# Fitting an antibody to the helices, strands and loop of a heme-degrading monooxygenase

How does an antibody grip a surface that is oily in one place and charged a few residues away? This site on a Bacillus heme-degrading monooxygenase posed that problem. Its helices and strands offered aromatic and aliphatic side chains alongside an aspartate and a glutamine, while the adjoining loop mixed histidines with lysines.

The target sequence: MIIVNNQVRVEKGSADHLVKRFNKQGQVEFMEGFLGMEVWVTQQTTDYDEVTIHTRWNRKEDFVNWTKSQAFGDAHAHGKAKPEGLLKNKITYYEVQVTRPALQKKKA

The starting antibody Fv: VH: QVQLQESGPGLVKPSQTLSLTCTVSGYTNEYYNTQNWIRQHPGKGLEWIGYIYILDITSYNPSLKSRVTISRDTSKNQFSLKLSSVTAADTAVYYCARREYEDFYWGQGTLVTVSS VL: DVVMTQSPLSLPVTLGQPASISCRSSQSLVSDQGNNYLEWFQQRPGQSPRLLIYGGSNRASGVPDRFSGSGSGTDFTLKISRVEAEDVGVYYCYQTITLSHTFGQGTKLEIK

Backbone model:
Amino acid sequence: MIIVNNQVRVEKGSADHLVKRFNKQGQVEFMEGFLGMEVWVTQQTTDYDEVTIHTRWNRKEDFVNWTKSQAFGDAHAHGKAKPEGLLKNKITYYEVQVTRPALQKKKA
Amino acid sequence: QVQLQESGPGLVKPSQTLSLTCTVSGYTNEYYNTQNWIRQHPGKGLEWIGYIYILDITSYNPSLKSRVTISRDTSKNQFSLKLSSVTAADTAVYYCARREYEDFYWGQGTLVTVSS
Amino acid sequence: DVVMTQSPLSLPVTLGQPASISCRSSQSLVSDQGNNYLEWFQQRPGQSPRLLIYGGSNRASGVPDRFSGSGSGTDFTLKISRVEAEDVGVYYCYQTITLSHTFGQGTKLEIK
Repeated sequence: MIIVNNQVRVEKGSADHLVKRFNKQGQVEFMEGFLGMEVWVTQQTTDYDEVTIHTRWNRKEDFVNWTKSQAFGDAHAHGKAKPEGLLKNKITYYEVQVTRPALQKKKA
Repeated sequence: QVQLQESGPGLVKPSQTLSLTCTVSGYTNEYYNTQNWIRQHPGKGLEWIGYIYILDITSYNPSLKSRVTISRDTSKNQFSLKLSSVTAADTAVYYCARREYEDFYWGQGTLVTVSS
Repeated sequence: DVVMTQSPLSLPVTLGQPASISCRSSQSLVSDQGNNYLEWFQQRPGQSPRLLIYGGSNRASGVPDRFSGSGSGTDFTLKISRVEAEDVGVYYCYQTITLSHTFGQGTKLEIK
């Protein structure tokens, strides 16, 4: 499982506009190998807002296929302008080594 | 502001490999971008050669694919074009260009002449 | 291969008059969401190209409002409402709906 984090810095006060882009289902949810998305807002920043677009994929190839798709293009340049107040973004890739899911205690 | 500058030899002999480097500065976006090579033959229009993308994914013009390699050195903020087995028909102004979201930035272009 | 065909290839225009350039593609450039993967570039004499229009109809930053783009699918138009002397140059359409990108042949705009 591969995690891709797109960490976006925006002007102070602009995080809500970026988060709103993700309030409804997009096209990425239908891509082969997509396992889920979360949008994170970094707490306790002072000079900027920071939003992380966290996505999870079965294989690296599945993420690559998404970046080549119309779903990706529509979301980033051909259907939407860049985020309001965009200062910087940085992408980081992680290979998941260990997962420990939550468990429920059995009922008597 | 994003700036691009091509560098490399202006003269290449037939059958040799044309090699150019683009130095990119002033960018802050590492996500939705492509780094392209585009050429323009004397008195003619623009021809897309190819790009390098995230995770070093490349895409090439099918008519040139067998002779083209585009690569990147992120430590130097550079990406490069190699075009093998050149002939006089490869004489052109070569541009590097970077797309970031809806923005598209071009270098100034460099003339490469293929001649004995 | 997506073939991009521009018309006319040469466009002499009287200063202050409108100009219109057509671009036709051999296959649709519109996504299922209705977005057009079509850009217009301007190349002034002796200069590098610059982006004018993205997504078929959106003006790039710093582009005067006398430039506009319209169309969808396979037929696109670039219009200049009143041509100025600085508009002399070659205009290219460009598609990115496929992984192999393609330019039109170019339209040379001249003041007559």

Every structure and binding outcome here was computed, and nothing was measured. A script chose the substitutions, making each variant from the best design so far, called the baseline. Antibody residues are marked VH or VL and numbered sequentially along each chain; unmarked residues belong to the target.

## The histidine and lysine loop and its surroundings

The first variant combined VH R99S, VH Y101T, VL D32Y and VL T96L. VH Y101 had packed against H76, K82, P83 and L86, while VH R99 grazed A77 and H78. VL T96 hydrogen-bonded to H78, and the VL D32 backbone to Q70.

The predicted effect on binding was detrimental, and no reliable pose emerged. Losing a broad ring and the hydroxyl facing H78 could both have contributed.

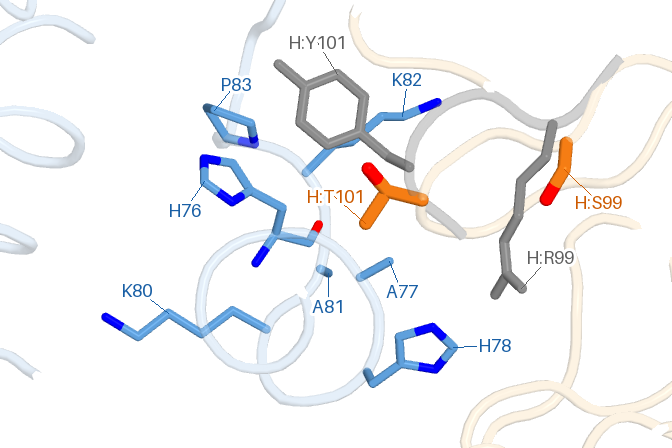
VH Y101T and VH R99S overlaid on the earlier pose near H76, H78, K82 and P83, with old side chains gray, new ones orange and target residues blue. Only one of the repeated predictions is pictured each time, with dashes for its possible hydrogen bonds; the discussion ignores those that don't recur across predictions.

Next came VH T28V, VH I57Y, VH Y101K and VL Y54F. Besides the loop contacts of VH Y101, these involved VH T28, which hydrogen-bonded to the L87 and N89 backbone; VH I57, which lay against V64; and VL Y54, which brushed A77 and A81.

Carrying these, the binder was predicted to be weaker than the baseline. The pose shifted: VH Y57 reached K60 and V64, but VH V28 and VL F54 made no steady contact and VH K101 only skimmed H76. A flexible cation was probably a poor replacement for a ring beside a lysine-rich loop.

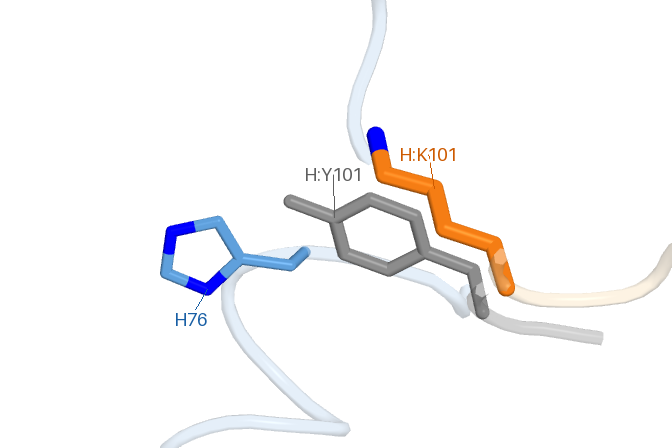
VH Y101K near H76, with the old binder overlaid on the new pose.

## Around D74 and the neighboring helices

VH E30W, VH D103S, VL S31L and VL D32E arrived together. VH D103 had formed a salt bridge with K82, and VL S31 a hydrogen bond with D74. VH E30 and VL D32 used their backbones to bond to N89 and Q70, respectively.

Predicted affinity fell sharply, and the complex could not be modelled with confidence. Serine cannot supply a charge and leucine has no hydroxyl, so lost polar pairings were a plausible cause.

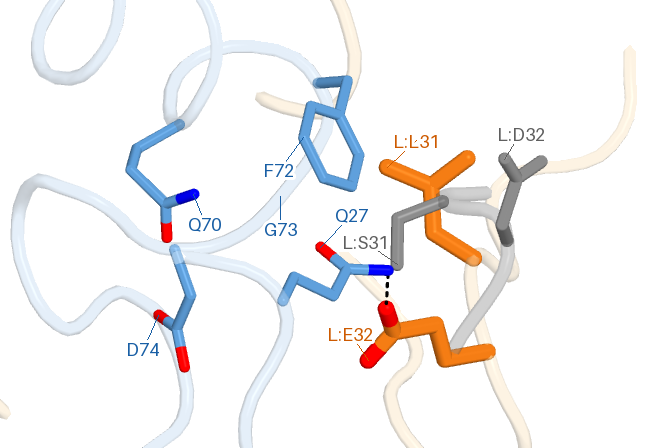
VL S31L and VL D32E beside Q27, Q70 and D74.

Another variant carried VH L55W, VL N35R and VL Y37Q. VH L55 had rested on K60 and Y93. VL N35 and VL Y37 both hydrogen-bonded to D74, and the tyrosine also bonded to the Q70 and D74 backbone and packed against G73 and H78.

The computed effect was strongly detrimental, leaving no dependable pose. Arginine can pair with aspartate, but this close network may have needed particular side-chain lengths; the bulky tryptophan was another suspect.

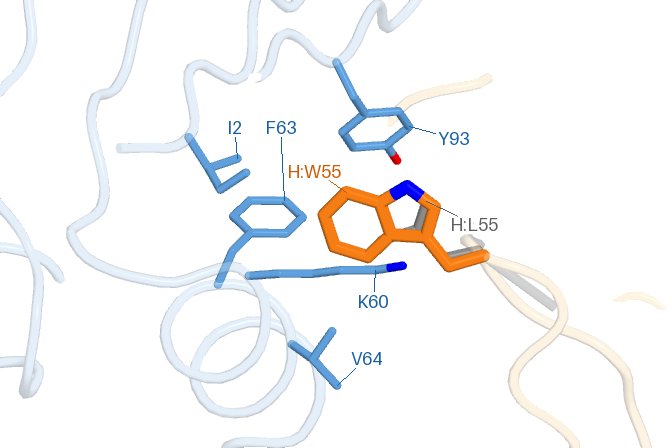
VH L55W among K60, F63, V64 and Y93.

## The heavy chain between helix and loop

VH T28S, I54L, E102W and F104D were tried as a set. VH T28 had held the strand around K88, VH I54 touched F63 and T67, and VH E102 lay along A81 and K82, bonding to the latter's backbone. VH F104 had no steady contact.

With these substitutions, predicted binding was essentially unchanged. VH W102 spread over A77, A81, K82 and P83 and bonded to the K80 backbone. VH S28 let go of the strand, VH L54 kept only F63, and VH D104 stayed unengaged. Gains and losses may have cancelled, and the baseline stayed.

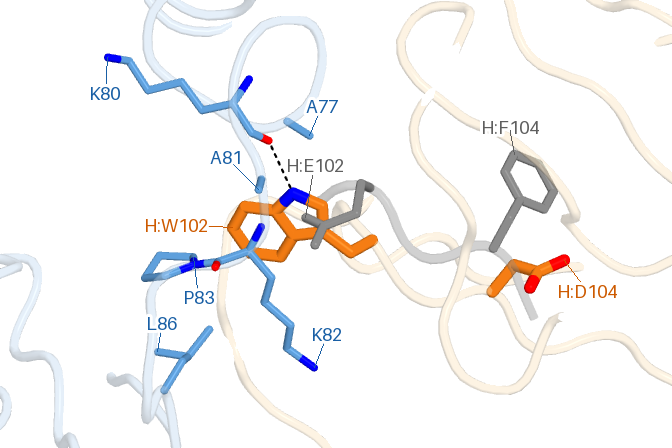
VH E102W and VH F104D with the target loop around A77, K80, K82 and P83.

The next variant joined VH N29R and VH R99S with VL Y37W. VH N29 had only brushed L86 and N89, and VH R99 was similarly peripheral, whereas VL Y37 sat within the D74 network.

Modelled affinity went down. VL W37 merely grazed S69, VH S99 had no steady contact, and VH R29 came close to K82. Lost hydrogen bonds and repulsion between like charges were both likely costs.

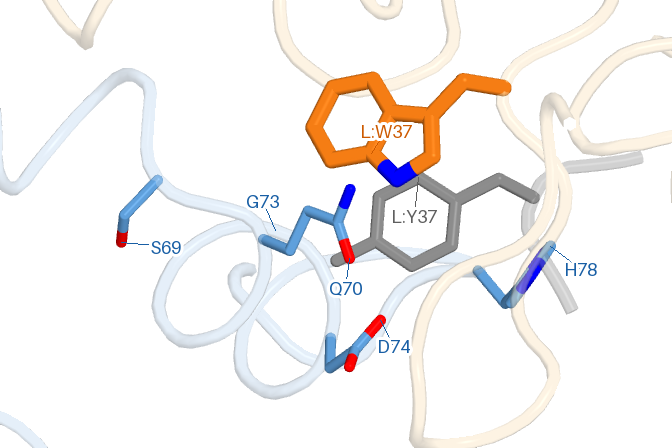
VL Y37W near S69, Q70, D74 and H78.

VH I54L was then tested alone, at the position that packed against F63 and T67.

Its predicted effect was favorable, and it became the baseline. The leucine kept T67 but left F63, while VH E30 gained a hydrogen bond to the I91 backbone. Moving the side-chain branch may have let the neighboring loop settle against the strand, though the local contacts did not explain the gain.

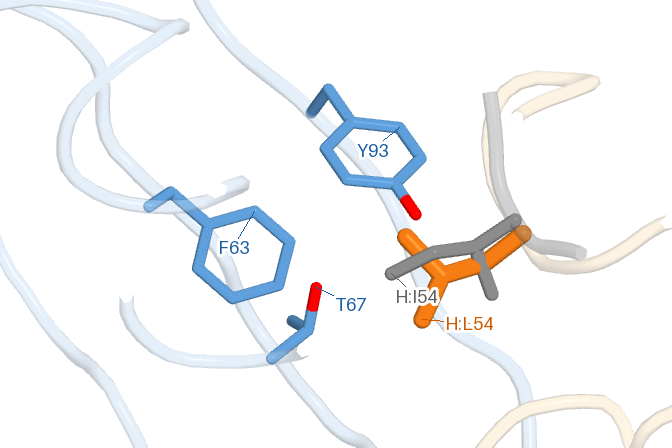
VH I54L beside F63, T67 and Y93.

## The rim near K82

VH R99Y and VH Y101A were combined with VL S31G and VL T96S. VH R99 still grazed A77 and H78, and VH Y101 now rested on K82 and P83. VL S31 and VL T96 hydrogen-bonded to D74 and H78, respectively.

This binder was predicted to be severely impaired, with no trustworthy pose. Trimming three contacting side chains probably removed more than a new tyrosine nearby could restore.

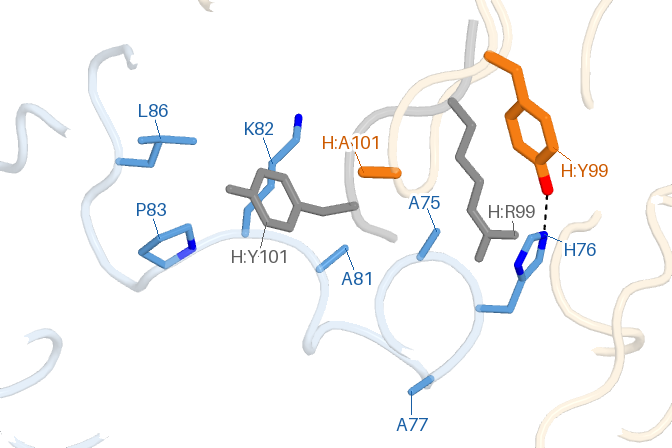
VH Y101A and VH R99Y near H76, A77, K82 and P83.

VH N29R returned on its own, replacing the asparagine that lightly touched L86 and N89.

Predicted affinity dropped. The arginine packed against L86 but again approached K82, and elsewhere VH Y31 lost F72. With the substitution isolated, repulsion from the lysine was the simplest reading: extra packing apparently did not pay for it.

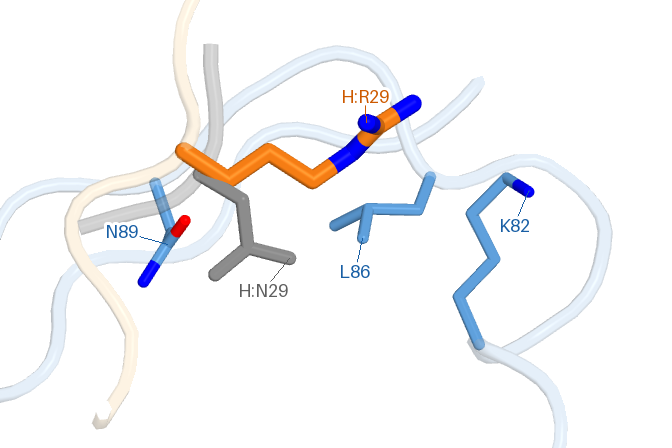
VH N29R beside K82, L86 and N89.

## The aromatic patch at F72 and H76

The following variant comprised VH Y53F, VL D32E and VL T98I. VH Y53 had packed against T67, VL D32 by now only brushed Q70, and VL T98 had no steady partner.

The computed effect on binding was favorable, and all three were carried forward. VH F53 touched F72 as well as T67, VH Y32 gained a hydrogen bond to H78, and VH L54 moved from T67 to F63. Contacts at the two VL positions were unchanged. Shedding a hydroxyl may have suited the nonpolar F72 surface, although no variant isolated that change.

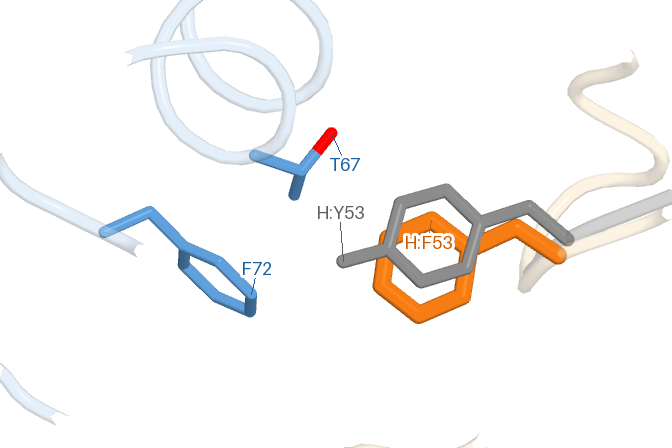
VH Y53F with T67 and F72.

VH Y27H and VH Y32N were then paired with VL Y37W. VH Y27 made no steady contact, VH Y32 covered F72, H76 and A77 and bonded to H78, and VL Y37 held D74 and the nearby backbone.

Carrying these, the binder was predicted to fall below the baseline. VH H27 remained unengaged and VH N32 retained only H76. This time VL W37 packed well and bonded to D74, but the tyrosine's backbone bonds were again missing. Their absence and the reduced cover over F72 could each have mattered.

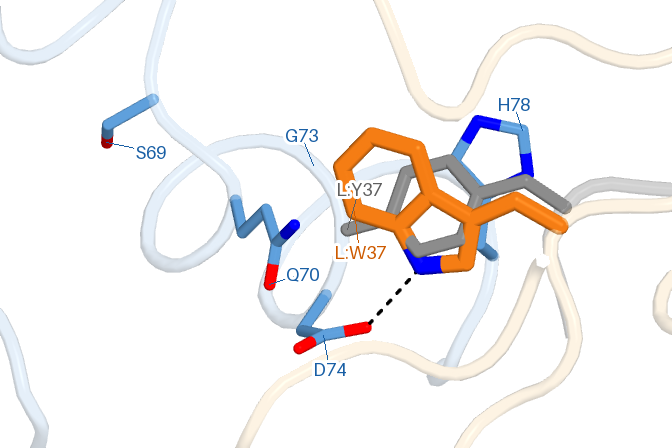
VL Y37W with Q70, G73, D74 and H78.

VH Y27I, Y31N and Y32T altered the same antibody loop. Next to the uninvolved VH Y27, VH Y31 had packed against N6, F72, H76 and I91 and hydrogen-bonded to H76, sharing the patch with VH Y32.

Modelled affinity declined. VH N31 packed against I91 and bonded to its backbone, VH T32 barely reached N89, and VH I27 stayed out of contact. Neither small polar residue covered F72 or H76, suggesting that the patch needed a broader surface.

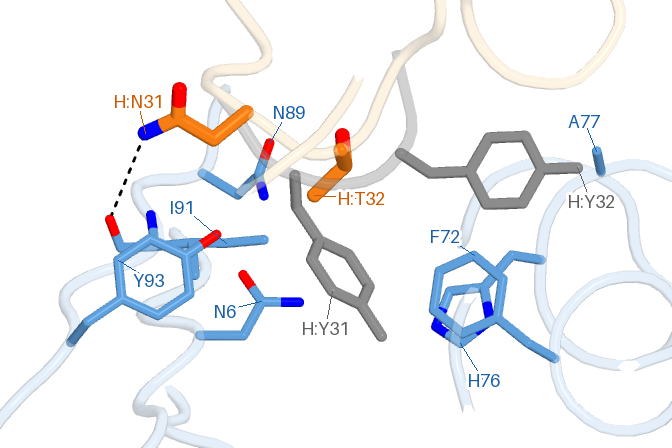
VH Y31N and VH Y32T near F72, H76, N89 and I91.

VH Y31F, Y32A and D103G changed those two tyrosines again, along with the aspartate that paired with K82.

The predicted effect was detrimental. VH F31 extended its packing to F63 and W66 but could not hydrogen-bond to H76. VH A32 still touched F72 and H76 but lost A77 and H78, and VH G103 gave up the salt bridge. Added nonpolar contact apparently failed to offset these losses.

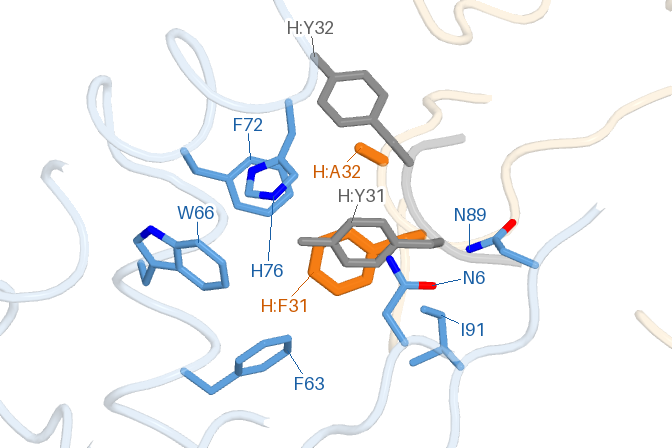
VH Y31F and VH Y32A among F63, W66, F72 and H76.

## Side chains and backbone along the target loop

VH Q35W, L54V, E100D and E102R came next. VH Q35 and VH E100 had no steady target contacts, VH L54 lay against F63, and VH E102 packed along A81 and K82 with a bond to the K82 backbone.

With this set, the binder was predicted to improve, and it became the baseline. VH D100 formed a salt bridge with K82, while VH R102 bonded to the backbone of A77 and K80. VH V54 met I91, VH W35 remained out of contact, and VH Y31 moved from F72 and H76 to V8 and P83. An acid for the lysine and a donor for backbone carbonyls made chemical sense, but the credit belonged to the whole set.

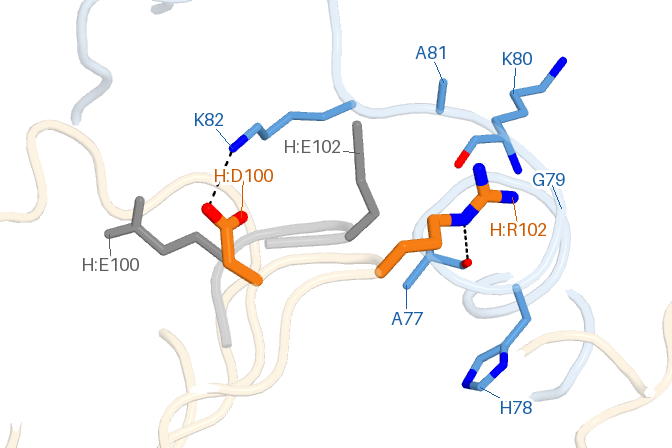
VH E102R and VH E100D beside A77, K80 and K82.

Another variant brought VH Y51W, VH Y101L and VL Y37R. VH Y51 had grazed K68, VH Y101 now covered H76, A77, A81 and K82, and VL Y37 kept its bonds around D74.

Predicted affinity plunged, and no convincing pose was found. Leucine offered nonpolar bulk and arginine a complementary charge, but perhaps neither could reproduce a tyrosine's shape.

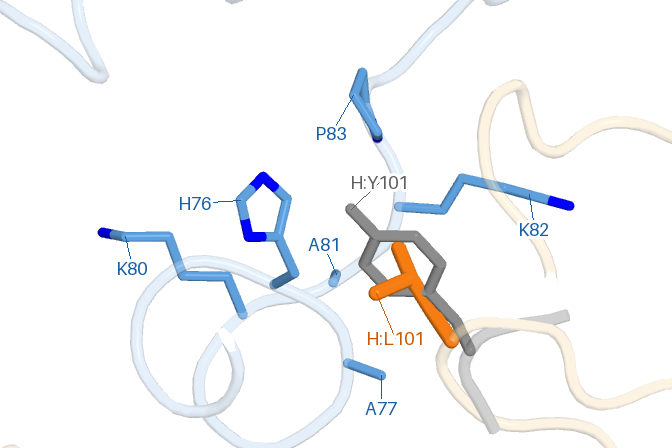
VH Y101L overlaid on the earlier pose near H76, A77, A81 and K82.

## The light chain at Q70 and K68

VL I97Q was a single substitution of an isoleucine that packed against Q70.

Its computed effect on binding was detrimental. The glutamine still touched Q70 but added no hydrogen bond, and VH I57 lost T67. A polar amide may have paid for being shielded from water without gaining a partner.

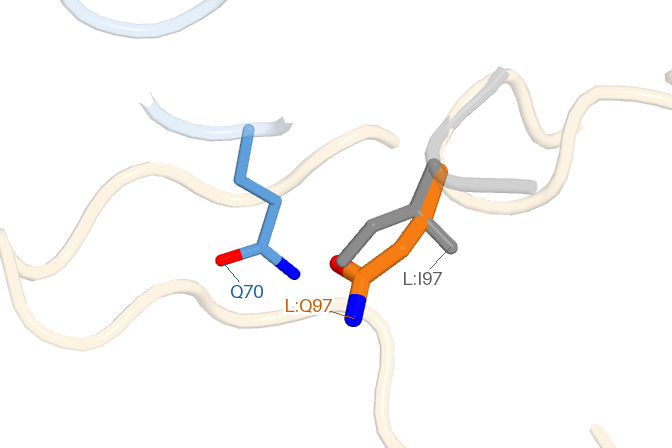
VL I97Q beside Q70.

VH Y51A and VH D100T were combined with VL S31R and VL L99I. VH Y51 had brushed K68 and VL L99 packed against it. VH D100 held the K82 salt bridge, and VL S31 touched Q70 and bonded to D74.

This binder was predicted to be far weaker than the baseline, and its pose could not be placed reliably. Removing the acid and crowding the serine's position were plausible causes that could not be separated.

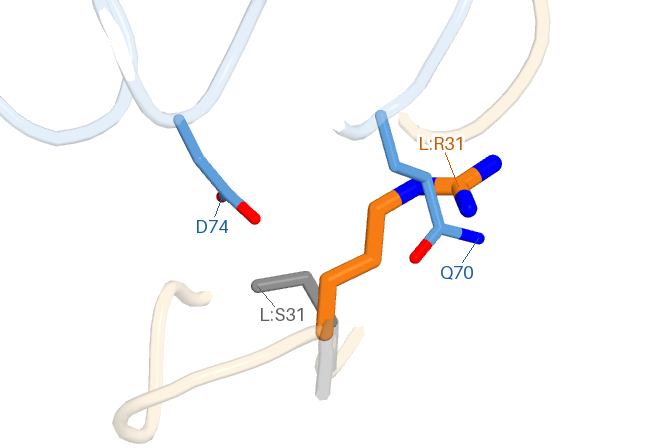
VL S31R overlaid on the earlier pose near Q70 and D74.

## The whole interface

The best design carried VH Q35W, Y53F, I54V (by way of leucine), E100D and E102R, plus VL D32E and T98I. It was predicted to bind far better than the start, with a confidently modelled interface.

Its sequence: VH: QVQLQESGPGLVKPSQTLSLTCTVSGYTNEYYNTWNWIRQHPGKGLEWIGYIFVLDITSYNPSLKSRVTISRDTSKNQFSLKLSSVTAADTAVYYCARRDYRDFYWGQGTLVTVSS VL: DVVMTQSPLSLPVTLGQPASISCRSSQSLVSEQGNNYLEWFQQRPGQSPRLLIYGGSNRASGVPDRFSGSGSGTDFTLKISRVEAEDVGVYYCYQTIILSHTFGQGTKLEIK

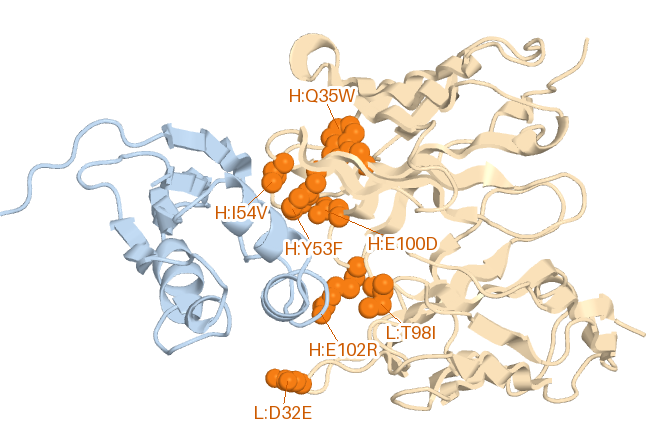
The final complex, with the target pale blue, the binder pale orange and side chains that differ from the start as orange spheres.

The predictions favored rings at VH 31, 32, 53 and 101, covering the strands, F72, H76 and the target loop, with aliphatic residues at VH 54, 55 and 57 against F63, V64, T67 and I91. At the loop, they favored an acid at VH 100 for K82 and an arginine at VH 102 bonding to backbone. In the light chain, they favored keeping the hydrogen-bonding S31, N35 and Y37 around D74, T96 at H78, and nonpolar I97 and L99 against Q70 and K68.

The clearest things to avoid, each tested alone, were arginine at VH 29 near K82 and glutamine at VL 97. Every variant that replaced VH Y32, VH Y101, VL S31 or VL Y37 also had weaker predicted binding, though always alongside other substitutions. Overall, the predictions favored broad nonpolar cover with polar groups placed where they had a partner.